# Antibody variants against a Cro/Cl family transcriptional regulator

The antibody covers a mostly helical surface of its target, a Cro/Cl family transcriptional regulator. Arginines give this patch positive charge, while alanines, serines, leucines and a valine offer places for side chains to rest.

Target sequence: MDLKTYLAAERGRLVALSRAIDAHASDVSRWASGERPVPIPFGLPIERETGGQVTRLEMFSPLVIKRVWPELAEAKEGA

Starting antibody Fv: VH: EVQLVQSGAEVKKPGASVKVSCKASGYTFTDYEMHWVRQAPGQGLEWIGGIIPLLEIVYYRRKFQGRVTMTADTSTSTVYMELSSLRSEDTAVYYCARLGVDEKVWPYAFAYWGQGTLVTVSS VL: DVQVTQSPSSLSASVGDRVTITCRSSQSLLDSYGKNRLSWYLHKPGKAPQLLIYDGTSRASGVPDRFSGSGSGTDFTLTISSLQPEDFATYYCLQDLDDPMTFGQGTKVEIK

Modelled complex:
């Protein structure tokens, strides 16, 4: 699911995620709104803290995935 | 200095709707959730729901779902709560409250409150 | 829903008395970071509620030293070490861990 949908599913997720990844809640809101892209260093932390509900494949373009996490691009293709 | 200024008292008939505003100042409006709490005469405090202003993501207490709508206008730093199908038991003082003492120190609890808006529902 | 129950519902006390109010939750209020999702408020007629204590034990800015919070998990206590005339009010605890957020029923403190 996308980040905005994840945050909407349960109250308190915005603050909890922000604290867990050491980011400001306002930045996480802007990432979820699409006003700012998710910074690459936060990709895996967000995926881990959401228990895989928000994935790097969801957060980043195919070009970013291929360049930064080529193993994810290849694993999806090989499945 | 954080300030939350609410719209004035309202008198409504049963079945009508009311829309209460809460204008925030003294902080970055989009950094904090805004919540609504009410107190009916002789009763305790009751949480109604809250909103993430930038996303307009809302969380309503189940008893109010279908009757309450919360919205935000980031250009005016204002949150609105509309309650429809009013009944006499909706007579209460309605408060807006910012969630969070401070983003880094404690991002929970209601540290700042509006002055309250009396909504009276009578025939 | 998480129930929070305050005790007593009301009390009468004299200026200078030590007052204790308890809040008991039906579930633990410790979050995954070991923080207590419980706060205490003071409410006077005609005024907005005022935050006294957050995280179960931390005093909010500008709150007099006579107010203290203690407890963890399910059992919490608000203590006023020496009651003052301005402390005549109704006190509420709030849990914000789970939806819906729930307040205790309130404790009315009357000065004799």
């Amino acid at each position: 699911m996308d980040l905005k949908t994840y945050l909407a599913a349960e109250r308190g997720r915005l603050v909890a995620l922000s604290r867990a990844i050491d980011a400001h809640a306002s930045d996480v809101s802007r990432w979820a709104s699409g006003e700012r892209p998710v910074p690459i260093p936060f990709g895996l932390p967000i995926e881990r803290e959401t228990g895989g509900q928000v994935t790097r494949l969801e957060m980043f373009s195919p070009l970013v995935i291929k360049r930064v996490w080529p193993e994810l691009a290849e694993a999806k293709e090989g499945a | 200095e954080v300030q939350l200024v609410q719209s004035g008292a309202e008198v409504k008939k049963p079945g009508a709707s009311v829309k209460v505003s809460c204008k925030a100042s003294g902080y970055t409006f989009t950094d904090y959730e805004m919540h609504w709490v009410r107190q009916a005469p002789g009763q305790g405090l009751e949480w109604i729901g809250g909103i993430i202003p930038l996303l307009e993501i809302v969380y309503y207490r189940r008893k109010f779902q279908g009757r309450v709508t919360m919205t935000a206008d980031t250009s005016t730093s204002t949150v609105y709560m509309e309650l429809s199908s009013l009944r006499s038991e909706d007579t209460a003082v309605y408060y807006c409250a910012r969630l969070g003492v401070d983003e880094k120190v404690w991002p929970y609890a209601f540290a700042y409150w509006g002055q309250g808006t009396l909504v009276t529902v009578s025939s | 829903d998480v129930q929070v129950t305050q005790s007593p519902s009301s009390l009468s006390a004299s200026v200078g008395d030590r007052v204790t109010i308890t809040c008991r939750s039906s579930q633990s209020l410790l979050d995954s970071y070991g923080k207590n999702r419980l706060s205490w408020y003071l409410h006077k007629p005609g005024k907005a509620p005022q935050l006294l204590i957050y995280d179960g034990t931390s005093r909010a800015s500008g709150v007099p030293d006579r107010f203290s919070g203690s407890g963890s998990g399910t059992d919490f206590t608000l203590t006023i070490s020496s009651l003052q005339p301005e402390d005549f009010a109704t006190y509420y605890c709030l849990q914000d861990l789970d939806d819906p957020m729930t307040f205790g029923q309130g404790t009315k403190v009357e000065i004799k």

All structures and binding outcomes here are computed, and none is measured. Antibody residues are marked HC (heavy chain) or LC (light chain), and unmarked residues belong to the target. Numbering is sequential along each chain.

At the start, the antibody's CDR-H2 loop lays hydrophobic side chains across the helices, CDR-H3 meets Val15 and Arg19, and CDR-L3 gathers around Arg11, in a target loop. Each candidate is built from and compared with the reference, the best design so far.

## 1. HC Trp106Ser/LC Asp99Pro

Carrying HC Trp106Ser/LC Asp99Pro, the antibody is predicted to attach less firmly. In the reference, HC Trp106 in CDR-H3 only grazes Arg19, while LC Asp99 in CDR-L3 forms a salt bridge with Arg11. Proline cannot supply that charge, but the candidate has no reliable bound model, and neither mutation can be blamed alone. The starting design remains the reference.

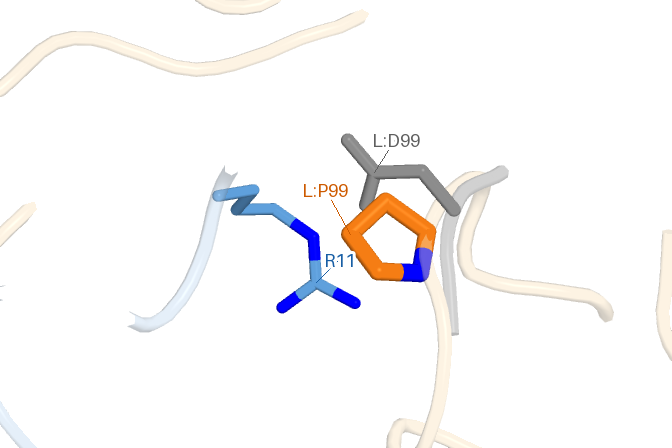
LC Asp99Pro beside Arg11, overlaid on the reference pose, with the old side chain gray, the new one orange and the target blue. In every panel, a dashed line is a polar contact in that particular model; the text goes by what most predictions agree on, which may be fewer bonds.

## 2. HC His35Asp/HC Lys104Tyr

For predicted binding, HC His35Asp/HC Lys104Tyr is harmful. HC His35 in CDR-H1 has only marginal contact with Arg11, as does HC Lys104 in CDR-H3 with His24. Such light contacts do not explain the loss, and the replacements cannot be placed with confidence. Neither is kept.

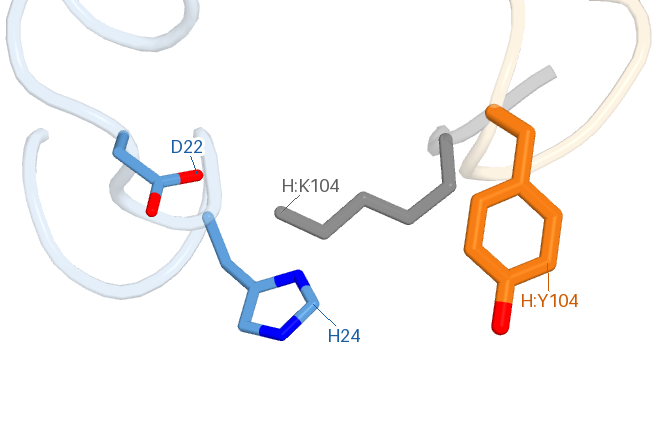
HC Lys104Tyr near Asp22 and His24.

## 3. LC Asp99Glu/LC Met101Tyr

Computed affinity declines with LC Asp99Glu/LC Met101Tyr. Both original CDR-L3 residues lie against Arg11. Glutamate keeps the charge but extends it by a carbon, and tyrosine replaces a flexible chain with a broad ring. Crowding is possible, though no dependable structure confirms it. The reference stands.

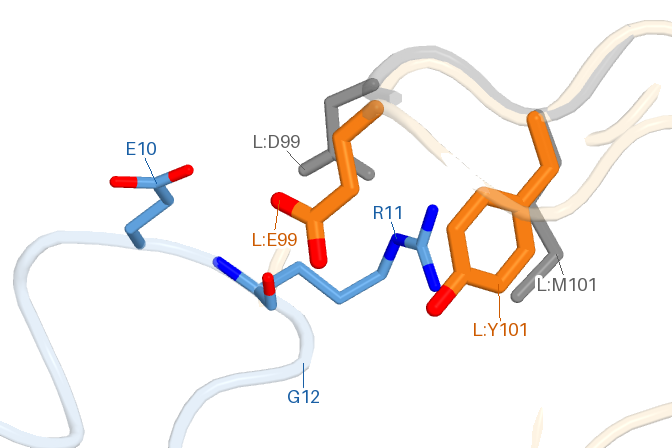
LC Asp99Glu/LC Met101Tyr overlaid on the reference pose, with Glu10, Arg11 and Gly12.

## 4. LC Asp98Gly/LC Asp99Pro

With LC Asp98Gly/LC Asp99Pro, the antibody is expected to hold the target less tightly. LC Asp98 skims Arg11, and LC Asp99 pairs with its charge. Removing both acids may reduce attraction in this setting, but the bound arrangement is uncertain. The pair is set aside.

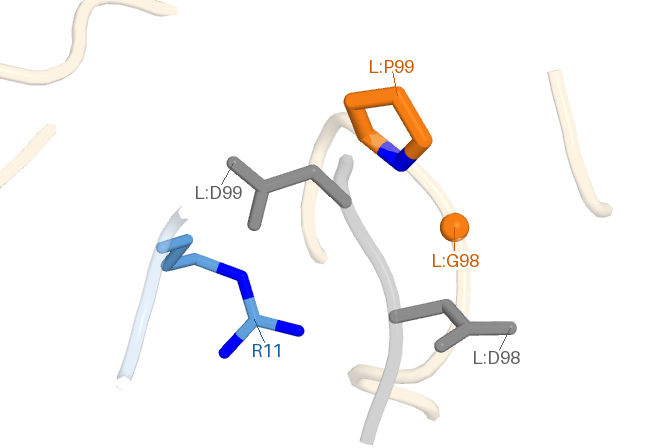
LC Asp98Gly/LC Asp99Pro beside Arg11.

## 5. HC Trp106Pro/LC Pro100Ser

HC Trp106Pro/LC Pro100Ser benefits modelled binding. HC Pro106 rests on Ala25, whereas the tryptophan only brushed Arg19. LC Ser100 lightly touches Arg11, where the proline had no steady contact.

Neighbours shift too. LC Asp99 trades packing against Arg11 for a backbone hydrogen bond to it, and comes close to the like-charged Glu10. HC Pro107 leaves Val15, and LC Asp31 loses its salt bridge with Arg19. Because proline restricts the backbone, these mutations plausibly reshape CDR-H3 and CDR-L3. This candidate becomes the reference.

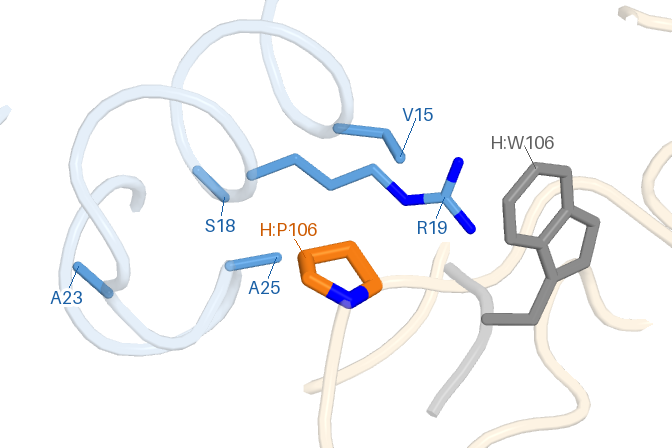
HC Trp106Pro near Val15, Arg19 and Ala25, with the previous antibody overlaid on the new pose.

## 6. HC Ile57Trp/LC Met101Glu

Predicted affinity falls sharply with HC Ile57Trp/LC Met101Glu. HC Ile57 in CDR-H2 fits against Leu7 and Ala8, and LC Met101 lies along Arg11. Tryptophan may fit the helix poorly, and glutamate, despite its complementary charge, may not replace methionine's nonpolar surface. Both ideas are conjecture without a trustworthy pose. The reference is unchanged.

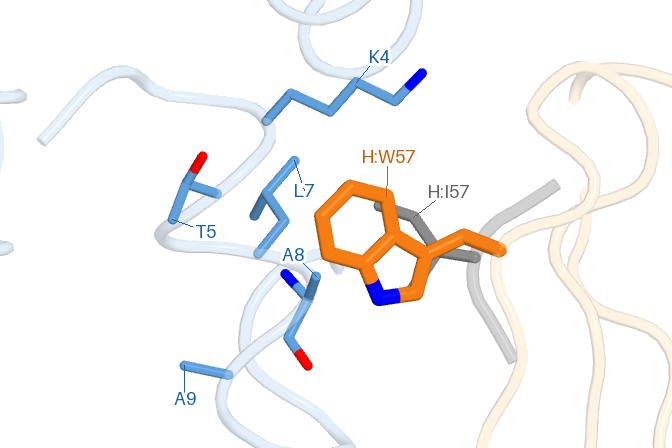
HC Ile57Trp overlaid on the reference pose, near Lys4, Leu7 and Ala8.

## 7. HC Tyr59Phe/HC Tyr108Lys

Carrying HC Tyr59Phe/HC Tyr108Lys, the antibody is predicted to attach far less firmly. HC Tyr59 in CDR-H2 hydrogen-bonds to the Leu7 backbone and contacts Ala8, Glu10 and Arg11, while HC Tyr108 in CDR-H3 covers Val15. Phenylalanine lacks the hydroxyl, and lysine brings positive charge toward an already basic surface. Either could matter, but the new contacts are unresolved. Both mutations are dropped.

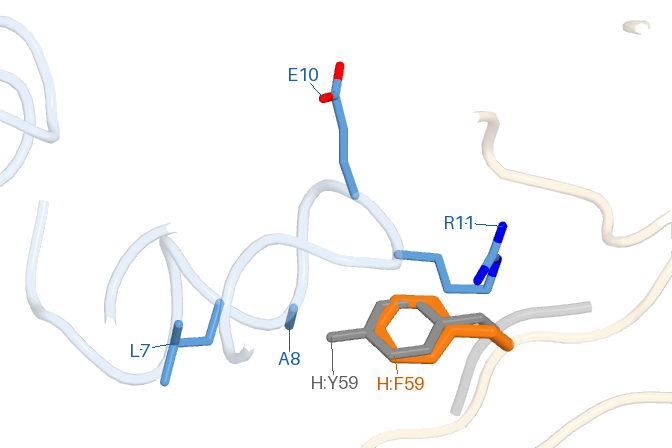
HC Tyr59Phe among Leu7, Ala8, Glu10 and Arg11.

## 8. HC Lys104Arg/LC Asp99Pro

For computed binding, HC Lys104Arg/LC Asp99Pro is strongly beneficial. HC Lys104 had no lasting contact, but HC Arg104 forms a salt bridge with Asp22, lies against His24 and makes a backbone hydrogen bond to it. LC Pro99 keeps the backbone bond to Arg11 and rests on Glu10, where aspartate set one negative charge beside another.

New attraction and relieved repulsion may both contribute. LC Asp99Pro also appears in candidates 1 and 4, so either its effect depends on its surroundings or its partner mutations decide the result. This candidate is the new reference.

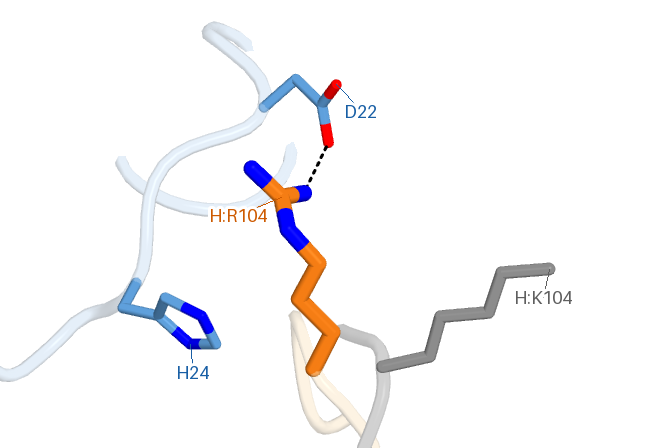
HC Lys104Arg with Asp22 and His24.

## 9. HC Leu54Ile/HC Val105Tyr/LC Pro99Glu

Modelled affinity drops below the reference with HC Leu54Ile/HC Val105Tyr/LC Pro99Glu. HC Ile54 in CDR-H2 retains contact with Ser29, Arg30 and Ser33. HC Tyr105 in CDR-H3 hydrogen-bonds to Asp22, whereas valine lay on Arg19. LC Glu99 adds contact with Arg11.

These apparent gains do not explain the decline. Possible costs are the return of an acid beside Glu10, the approach of LC Arg37 to Arg19, and lost packing between LC Tyr33 and Glu49. The reference stays.

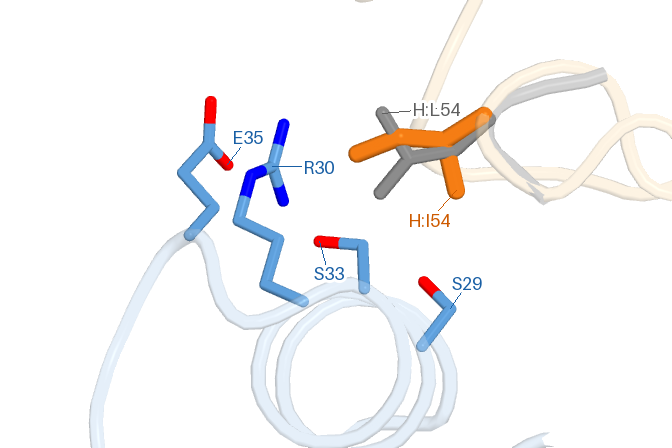
HC Leu54Ile near Ser29, Arg30, Ser33 and Glu35.

## 10. HC Ile57Leu/LC Asp55Thr/LC Met101Val

With HC Ile57Leu/LC Asp55Thr/LC Met101Val, the antibody is expected to bind much more weakly. In the reference, HC Ile57 touches Lys4, Leu7 and Ala8, LC Asp55 in CDR-L2 forms a salt bridge with Arg19, and LC Met101 meets Arg11. Leucine branches differently, threonine is uncharged and valine is shorter, so each could weaken a contact. No reliable complex emerges, and none is retained.

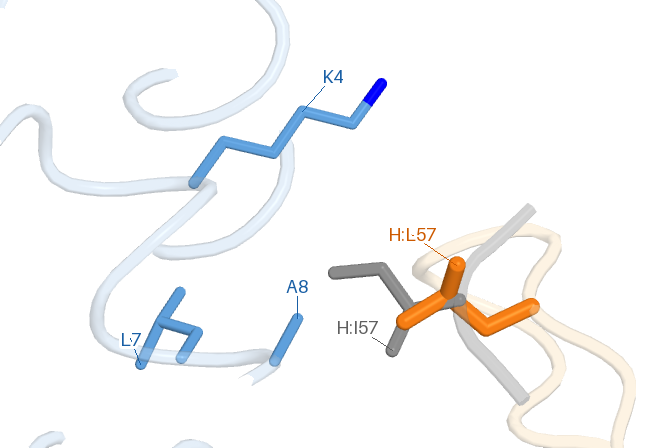
HC Ile57Leu beside Lys4, Leu7 and Ala8.

## 11. HC Val105Glu/LC Tyr33Asp/LC Asp98Gly

HC Val105Glu/LC Tyr33Asp/LC Asp98Gly helps predicted binding. HC Glu105 gives up valine's contact with Arg19 and finds no stable partner. In CDR-L1, LC Asp33 just reaches Arg19, while tyrosine's contacts with Ala20 and Glu49 disappear. LC Gly98 preserves a backbone hydrogen bond to Arg11.

Elsewhere, HC Val101 settles onto His24 and Ala25, HC Leu54 reaches Glu35, and HC Tyr108 leaves Arg11 and Gly12. The gain may reflect this repositioning or added negative charge around Arg19, but no single mutation can be credited. All three pass into the reference.

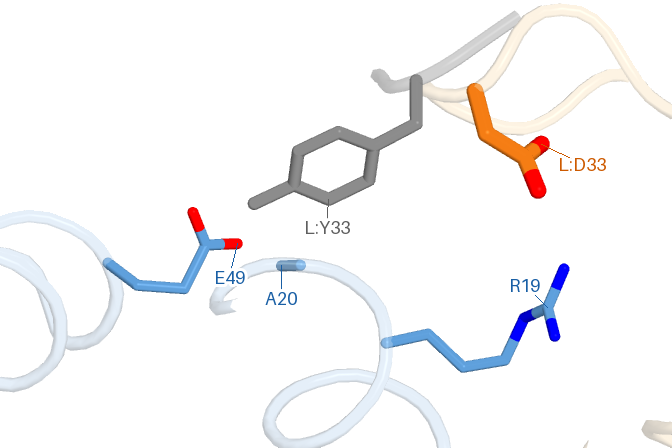
LC Tyr33Asp with Arg19, Ala20 and Glu49.

## 12. HC Pro107Lys/LC Leu97Tyr

Computed affinity declines steeply with HC Pro107Lys/LC Leu97Tyr. HC Lys107 in CDR-H3 lies against Arg19 as proline did, but brings a like charge. LC Tyr97 in CDR-L3 loses leucine's faint contact with Arg11. Although LC Asp33 gains a salt bridge to Arg19, HC Glu103 loses its own, and LC Arg37 moves close. Repulsion around Arg19 is a plausible cause. The reference holds.

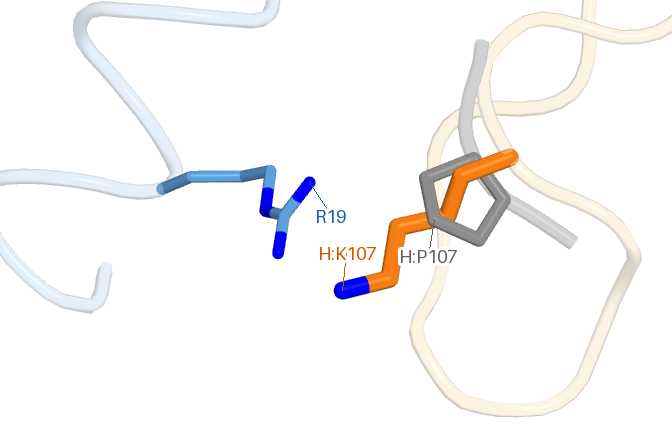
HC Pro107Lys beside Arg19.

## 13. HC Asp31Glu/HC Ile52Trp

Carrying HC Asp31Glu/HC Ile52Trp, the antibody is predicted to attach much less firmly. HC Asp31 in CDR-H1 touches Ser26 and forms a salt bridge with Arg30, while HC Ile52 in CDR-H2 meets Leu14. Both replacements are larger and may disrupt a close fit, though their placement is uncertain. Neither is carried forward.

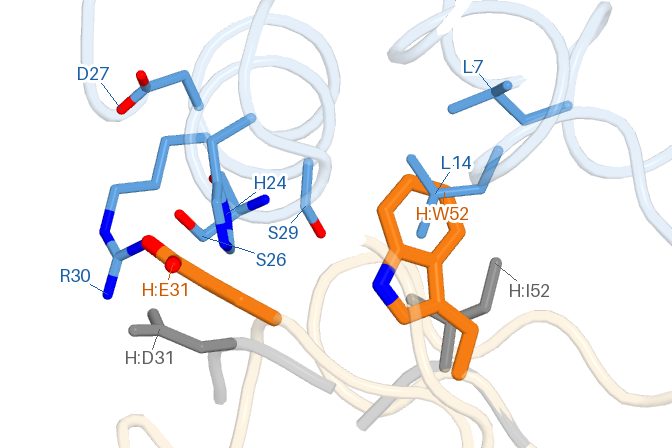
HC Asp31Glu/HC Ile52Trp overlaid on the reference pose, near Leu14, Ser26 and Arg30.

## 14. HC Leu54Ile/LC Met101Phe

For modelled binding, HC Leu54Ile/LC Met101Phe is detrimental. HC Leu54 spans Ser29, Arg30, Ser33 and Glu35, but isoleucine here touches only Ser29. LC Phe101 still meets Arg11. Reduced coverage may contribute, although isoleucine kept its contacts in candidate 9 and is never tested alone. The reference is retained.

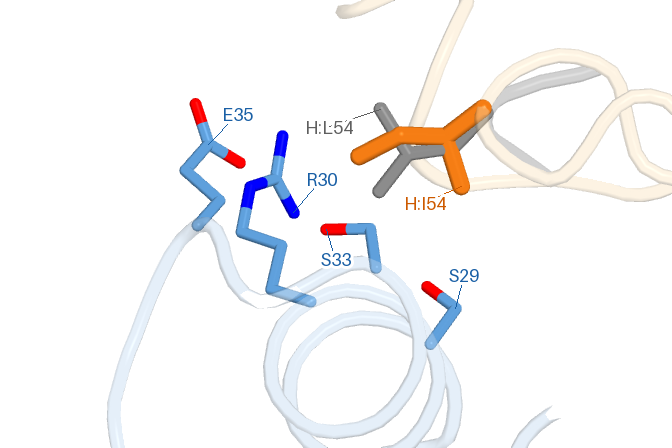
HC Leu54Ile with Ser29, Arg30, Ser33 and Glu35.

## 15. HC Glu103Asp/HC Tyr108Met/LC Ser100Trp

Predicted affinity falls far below the reference with HC Glu103Asp/HC Tyr108Met/LC Ser100Trp. In CDR-H3, HC Asp103 loses glutamate's salt bridge with Arg19, perhaps because it is too short. HC Met108 still contacts Val15 and Arg19, and LC Trp100, like serine, only grazes Arg11. LC Asp33 pairs with Arg19, but LC Arg37 also approaches it, while HC Ile57 loses Lys4 and HC Val101 loses His24. These mutations are not adopted.

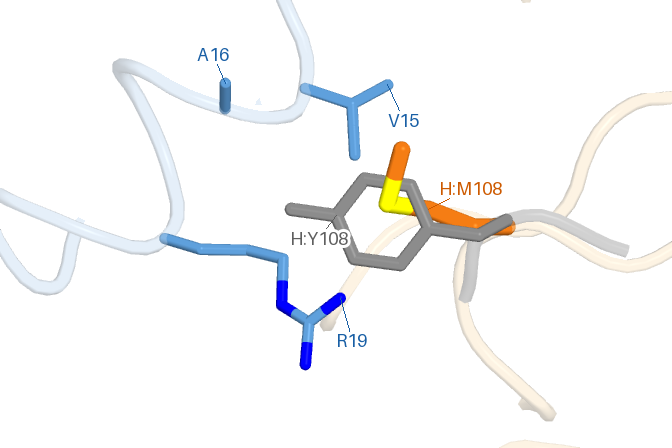
HC Tyr108Met near Val15, Ala16 and Arg19.

## The resulting design and the target's preferences

Candidate 11 is the best overall, with a confidently modelled interface and far better predicted binding than the start. It carries HC Lys104Arg/HC Val105Glu/HC Trp106Pro and LC Tyr33Asp/LC Asp98Gly/LC Asp99Pro/LC Pro100Ser.

Final sequence: VH: EVQLVQSGAEVKKPGASVKVSCKASGYTFTDYEMHWVRQAPGQGLEWIGGIIPLLEIVYYRRKFQGRVTMTADTSTSTVYMELSSLRSEDTAVYYCARLGVDEREPPYAFAYWGQGTLVTVSS VL: DVQVTQSPSSLSASVGDRVTITCRSSQSLLDSDGKNRLSWYLHKPGKAPQLLIYDGTSRASGVPDRFSGSGSGTDFTLTISSLQPEDFATYYCLQDLGPSMTFGQGTKVEIK

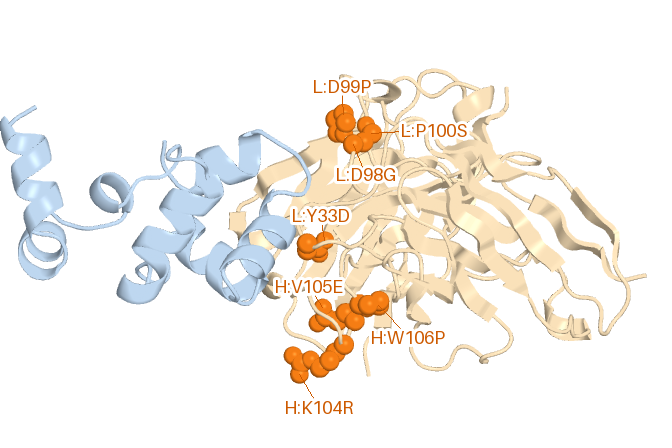
The whole final complex, with the target pale blue, the antibody pale orange and side chains that differ from the start as orange spheres.

The predictions favor aliphatic side chains on the helices, supplied by HC Ile52, HC Leu54, HC Leu55 and HC Ile57, with HC Tyr59 bonding to the Leu7 backbone and HC Tyr108 covering Val15. They also favor an acid within reach of each contacted arginine: LC Asp96 for Arg11, HC Glu103 for Arg19 and HC Asp31 for Arg30. Arg11 is further held by packing from framework HC Trp47 and flexible LC Met101, and by backbone hydrogen bonds from the uncharged LC Gly98 and LC Pro99.

Because the mutations come in groups, rules for single positions remain inferences. Within that limit, the predictions favor keeping the shapes of the CDR-H2 side chains and LC Met101, and avoiding added positive charge near Arg19, an acid next to Glu10, or a shorter acid at HC position 103.